Biochemist: Which surface of the target does this nanobody cover? The target is the bacterial selenium metabolism protein YedF.

Its sequence is: MNNVVDARGLSCPLPVLKAKEAIEKGDEKIEVLVDNNTALENVTRLAKSKGFAVVHQKSVEGDWQIFISREKS

The starting nanobody is: DVQLVESGGGLVQAGGSLRLSCAASGFTFSDYNMYWGRQAPGKGREWVSGIGARGSLAMYADSVKGRFTISRDNAKNTLYLQMNNLKPEDTALYYCAREKSTGSPEYYWGQGTQVTVSS

Computed backbone of the complex, before any changes:
């Protein structure tokens, strides 16, 4: 089951901080919802810096869904 | 220079299958996430699927989930989209895309390959 972090409506740095909290809890799969390109870029950068695979998709509503999965080494 | 060349499109009956390929050059393919998008007549371009640089994470739009499979062969610098159980609403020009930088909502796009699904 994915851990979903809804960070829409939040200003920087809150989306990144919420994503960081989920990563630090040791979740293997995390979905982050953001509503702006800056948050998409910053959350993606954070997750990749921690060694996670990160892929995104744009929802029909125009928000970003960011899928984060721990890489196998 | 980034180049993305799609192939494998065509005309197919509903319920059929197609496999699209995207030959990539001009960059280190294994460093980048890759995506498929499509544009149906009279509509904007929409996101279809994405795959992480190492191929370990793949995600799909709800409308294609369970029918389409994205994959990549980093040794051949090639991205694939296996499309099964095709429906007329899948008719579109399909584009391969590479993000311009990590997490960027901007992309380098290929020229596209036409997929037409007859009922």

Structural biologist: It covers a helix running through Asn37 to Lys48, the neighbouring strands carrying Val55, His56 and Phe67, and a loop at Glu71. Numbering is sequential along each chain, with no antibody scheme. All structures and binding changes here are computed, and none is measured.

Biochemist: Is A53E, in the binder's CDR2, predicted to strengthen or weaken binding?

Structural biologist: It is predicted to strengthen it. The alanine has no stable contact, whereas glutamate forms a salt bridge with Lys48 on the target helix, which probably explains the gain. Binder Asn33 also gains a hydrogen bond to that lysine. This becomes the running best, the base for the next step.

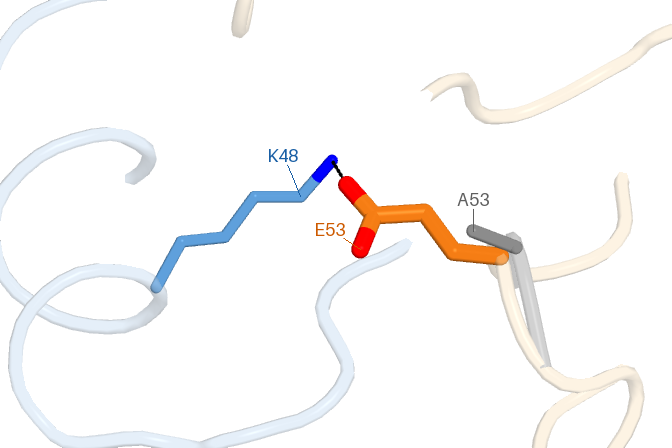
A53E is shown with the old side chain in gray, the new one in orange and target Lys48 in blue. Here and below, any dashes link polar atoms that lie close in one sampled model; the discussion ignores those that don't recur across predictions.

Biochemist: Does I51L make it a weaker binder?

Structural biologist: Yes, weaker in the prediction, so Ile51 stays. Either side chain at this CDR2 position only grazes target Val55, and binder Arg54 gains packing against target Glu71. The contacts don't explain the loss.

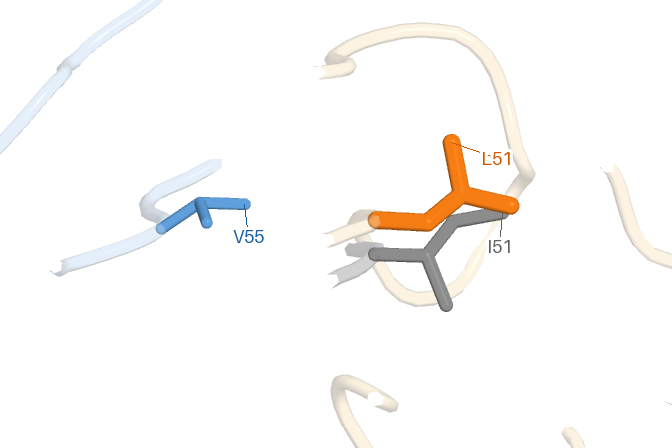
I51L is shown beside target Val55.

Biochemist: Is N33T harmful or helpful to the complex?

Structural biologist: Helpful, as modelled, and it is carried forward. In CDR1, threonine keeps asparagine's hydrogen bonds to target Lys48 and the Val54 backbone, and adds packing on Val55. Its methyl group plausibly suits that nonpolar neighbour. Binder Arg54 also settles against target Glu71.

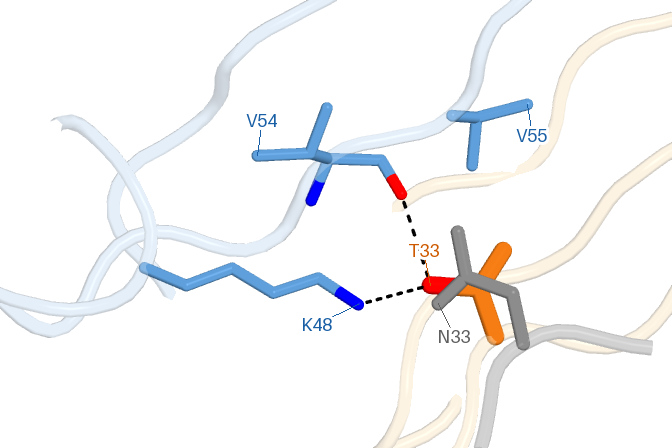
N33T is shown with target Lys48, Val54 and Val55.

Biochemist: Would G55E+L57I bind any differently from the running best?

Structural biologist: Yes, far more weakly by prediction, so both are dropped. In CDR2, Gly55 brushes target Glu71, while glutamate finds no lasting partner and may be repelled. Binder Ile57 trades target Val54 for Phe67 and lacks leucine's backbone hydrogen bond to Glu71. Binder Arg54 leaves Glu71 too. The looser hold on that loop may matter, but neither substitution can be blamed alone.

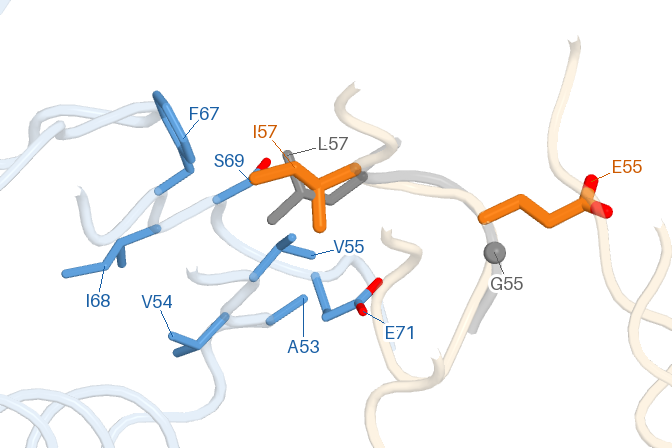
G55E+L57I is shown with target Ala53, Val54, Val55, Phe67, Ser69 and Glu71.

Biochemist: Does M59Y+G103D strengthen the binder's hold?

Structural biologist: No, predicted binding gets much weaker, and the pair is discarded. Met59 in CDR2 lies against target Val55 and Phe67; tyrosine exchanges Val55 for Gln57. In CDR3, Asp103 replaces glycine's light touch with a salt bridge to target Arg45. Despite other new contacts, binder Thr33 and Trp47 lose their hydrogen bonds to target Lys48 and the His56 backbone, respectively, suggesting that the larger residues disturb the fit.

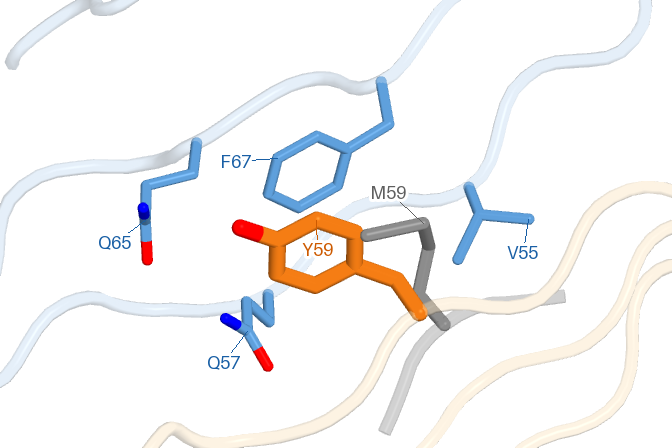
M59Y is shown with target Val55, Gln57, Gln65 and Phe67.

Biochemist: Tell me what Y35V+M59F does to affinity.

Structural biologist: It lowers predicted affinity sharply, and neither is kept. Tyr35 in CDR1 packs against target Val55 and His56 and hydrogen-bonds to the histidine's side chain and backbone. Valine lacks that reach and the hydroxyl, while phenylalanine replaces flexible Met59 with a rigid ring. The variant cannot be placed reliably on the target, so these are only possible causes.

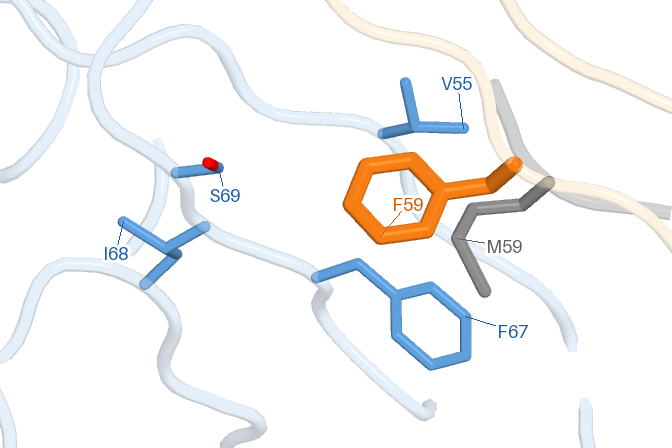
M59F is shown with target Val55, Phe67, Ile68 and Ser69.

Biochemist: Is G103Y predicted to strengthen or weaken binding?

Structural biologist: It is predicted to weaken it, so glycine stays. Gly103 just skims target Leu40, Glu41, Thr44 and His56. Tyrosine rests on Glu41, Thr44 and Arg45 and hydrogen-bonds to Arg45. Target Lys48 loses its bond to binder Thr33 and gains one to the Thr102 backbone. Glycine's smallness or flexibility may be worth more than the added contacts.

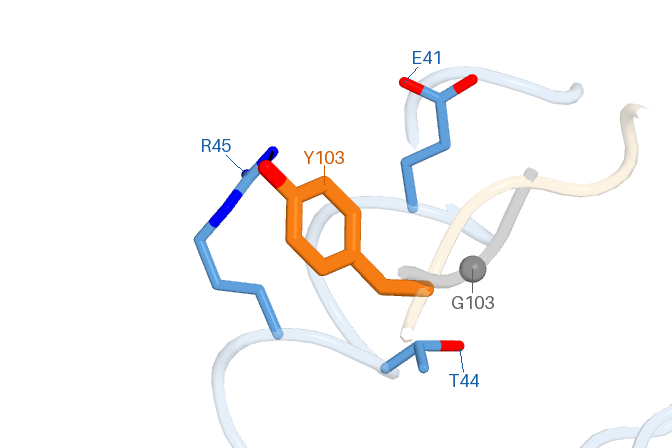
G103Y is shown with target Glu41, Thr44 and Arg45.

Biochemist: Does M59Y+Y107F make it a weaker binder?

Structural biologist: Yes, it is expected to be far weaker, and the running best stands. Tyr59 again swaps target Val55 for Gln57. In CDR3, Phe107 still touches target His56 but has no hydroxyl to bond with it, and binder Trp47 loses its bond to the His56 backbone. That last loss occurs in both M59Y variants, which casts suspicion on Tyr59 without isolating it.

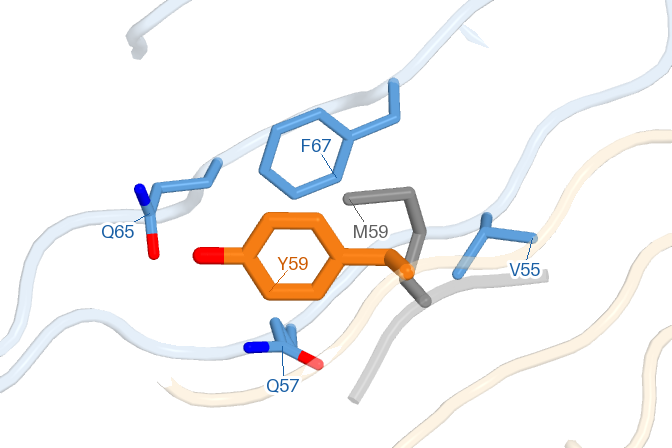
M59Y is shown among target Val55, Gln57, Gln65 and Phe67.

Biochemist: Is L57F harmful or helpful?

Structural biologist: Neither; it is predicted to be roughly neutral, and Leu57 remains. Phenylalanine keeps the contacts with target Ala53, Val55 and Ser69 and the backbone hydrogen bond to Glu71. It gives up Val54 and spreads over Phe67, Ile68 and Glu71. This patch seems to accept a larger hydrophobic group without rewarding it.

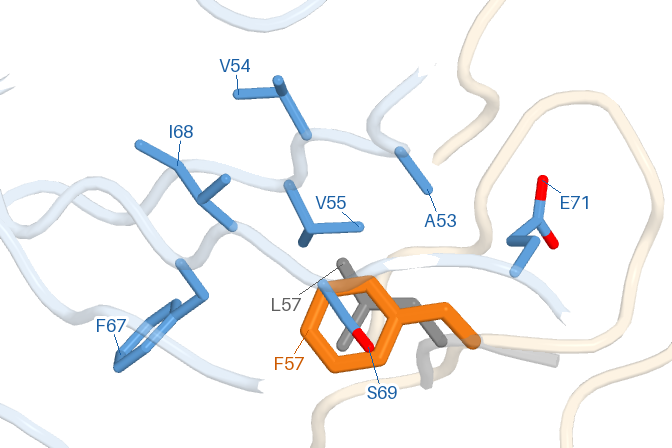
L57F is shown with target Ala53, Val54, Val55, Phe67, Ile68, Ser69 and Glu71.

Biochemist: Would T33W bind any differently from the running best?

Structural biologist: Yes, much more weakly as computed, so it is set aside. Thr33 hydrogen-bonds to target Lys48 and the Val54 backbone while nestling against Val55. Tryptophan is probably too bulky for that spot, though the variant has no trustworthy bound arrangement to inspect.

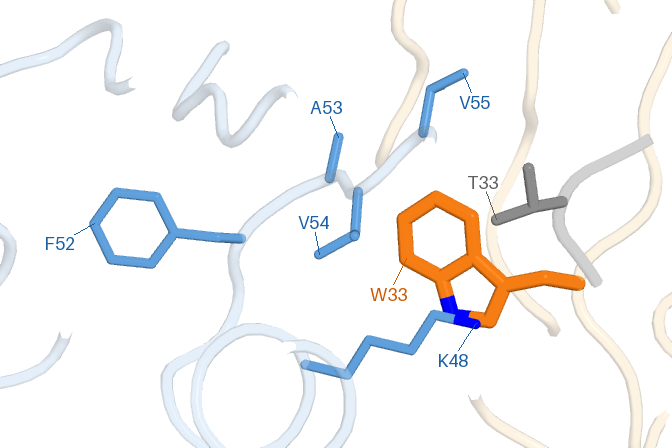
T33W is shown with target Lys48, Phe52, Ala53, Val54 and Val55.

Biochemist: Does Y32D+E53D strengthen the binder's hold?

Structural biologist: Yes, it strengthens predicted binding, and both enter the running best. In CDR1, Tyr32 has no persistent contact, and Asp32 only just reaches target Lys48. Binder Asp53 gives up the salt bridge to Lys48 and sits near the like charge of target Glu71, while binder Tyr35 loses its packing on Val55. These contacts don't account for the gain, and neither substitution can take the credit alone.

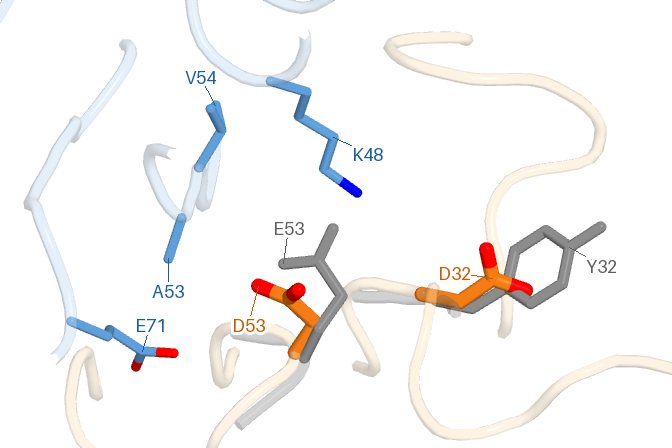
Y32D+E53D is shown with target Lys48, Ala53, Val54 and Glu71.

Biochemist: What does D53W do to affinity?

Structural biologist: It lowers the computed affinity, so Asp53 stays. Tryptophan removes the like-charge pairing with target Glu71 and leans on the target's Ala53, both of which look favorable. The contacts leave this loss unexplained, although a large ring may simply fit poorly here.

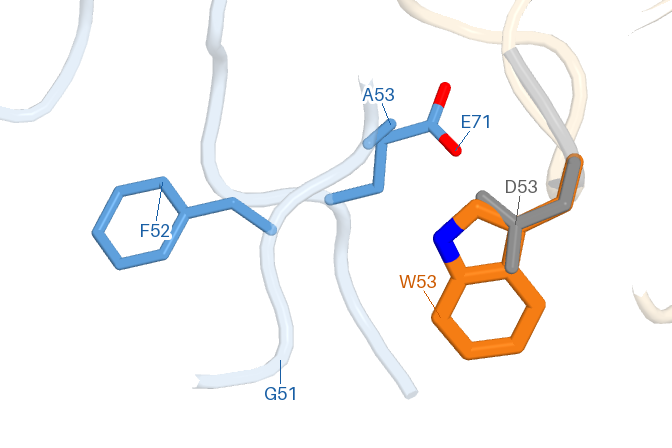
D53W is shown with target Gly51, Phe52, Ala53 and Glu71.

Biochemist: Is S56N+T102Q predicted to strengthen or weaken binding?

Structural biologist: Neither; predicted binding stays about the same, and the pair is not adopted. In CDR2, Asn56 retains one hydrogen bond to target Glu71 but loses serine's packing and backbone bond there. In CDR3, Gln102 lies against target Lys48, whereas threonine meets Thr44 and Arg45. Both sites may tolerate polar alternatives, or the two effects may cancel.

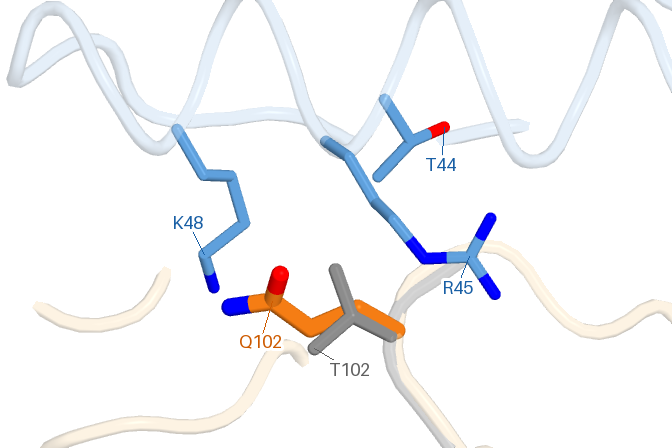
T102Q is shown with target Thr44, Arg45 and Lys48.

Biochemist: Does G50W+G103K make it a weaker binder?

Structural biologist: Yes, far weaker in the model, so both glycines remain. Gly50 in CDR2 makes only glancing contact with target Val55, as Gly103 does with the target helix and His56. The variant has no dependable placement, so its contacts are unknown. Either large side chain might crowd the interface, and lysine could also be repelled by target Arg45.

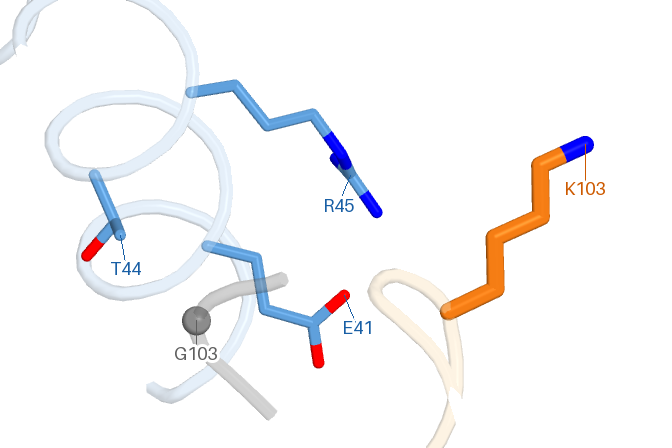
G103K is shown with the variant laid onto the earlier design's pose, beside target Glu41, Thr44 and Arg45.

Biochemist: Is T33N harmful or helpful to the complex?

Structural biologist: Very harmful by prediction, so Thr33 is retained. Asparagine keeps the bond to the target's Val54 backbone and adds one to Lys48, which threonine no longer makes in this background. However, it loses the packing on Val55. Together with the earlier N33T step, this suggests that the nonpolar contact matters more than the extra hydrogen bond.

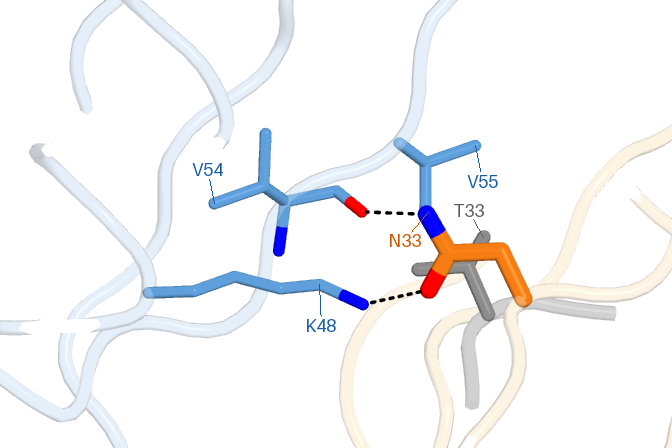
T33N is shown with target Lys48, Val54 and Val55.

Biochemist: Would G103I+S104Y bind any differently from the running best?

Structural biologist: Yes, it is expected to bind far more weakly, and both are left behind. Ile103 makes no sustained contact. Next to it in CDR3, Ser104 grazes target Glu41 and His56, while tyrosine covers Leu40, Glu41 and Thr44 and hydrogen-bonds to Thr44 and His56. Yet binder Thr102 comes off target Arg45, and binder Pro105 off Glu41. The added bulk may shift the loop, though the two effects cannot be separated.

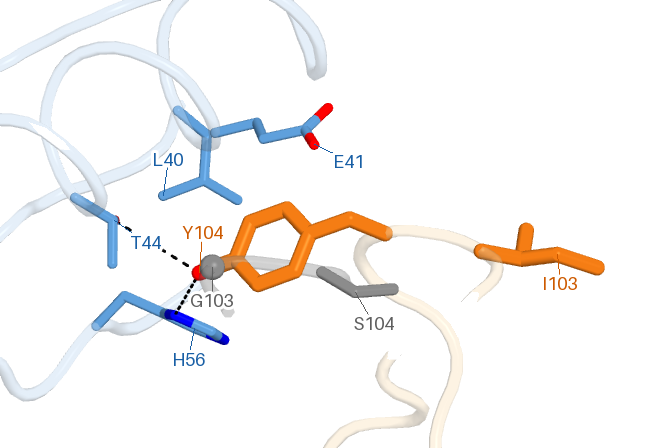
G103I+S104Y is shown with target Leu40, Glu41, Thr44 and His56.

Biochemist: Does T102G strengthen the binder's hold?

Structural biologist: No, modelled binding gets weaker, and Thr102 stays. Threonine sits against target Thr44 and Arg45, while glycine scarcely reaches them or Glu41. Losing that packing on the helix is the likely cost.

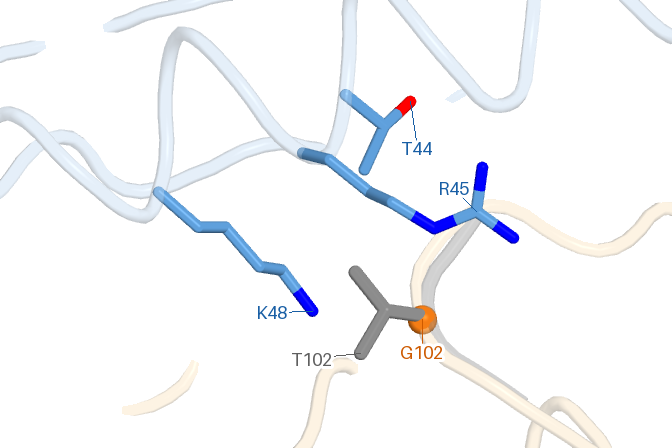
T102G is shown with target Thr44, Arg45 and Lys48.

Biochemist: Which design ranks highest overall?

Structural biologist: The one carrying Y32D+N33T+A53D relative to the start. It is predicted to bind far better than the starting nanobody, with moderate confidence in its interface.

Its sequence is: DVQLVESGGGLVQAGGSLRLSCAASGFTFSDDTMYWGRQAPGKGREWVSGIGDRGSLAMYADSVKGRFTISRDNAKNTLYLQMNNLKPEDTALYYCAREKSTGSPEYYWGQGTQVTVSS

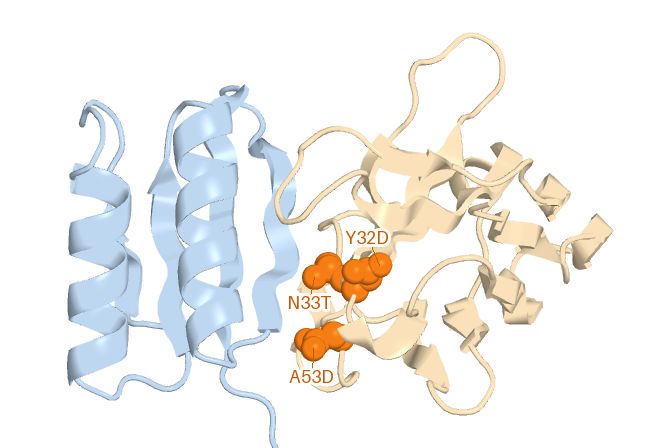
The whole final complex is shown with the target in pale blue, the binder in pale orange and the side chains that differ from the start as orange spheres.

Biochemist: What does this target want from a binder?

Structural biologist: The predictions favor an interface centred on target Val55 and His56. Binder Tyr35, Trp47, Glu99 and Tyr107 supply hydrogen bonds to His56, while hydrophobic Leu57 and Met59 cover Val55 and its neighbours. Binder position 33 does best with threonine, which is compact and can both bond and pack. At the edges, binder Arg54 and Ser56 hold target Glu71, and binder Thr102 and Pro105 rest on the helix. An acidic residue is favored at binder position 53, with aspartate ranking highest alongside Asp32, for unclear reasons.

The predictions disfavor tryptophan at binder positions 33 and 53, and removing the side chain at 102. Every variant that replaces binder Gly50, Gly55 or Gly103, puts a ring at 59, or takes the hydroxyl from Tyr35 or Tyr107 also ranks lower, though nearly all carry paired substitutions. On this surface, added contacts from larger side chains seem to count for less than preserving the existing close fit.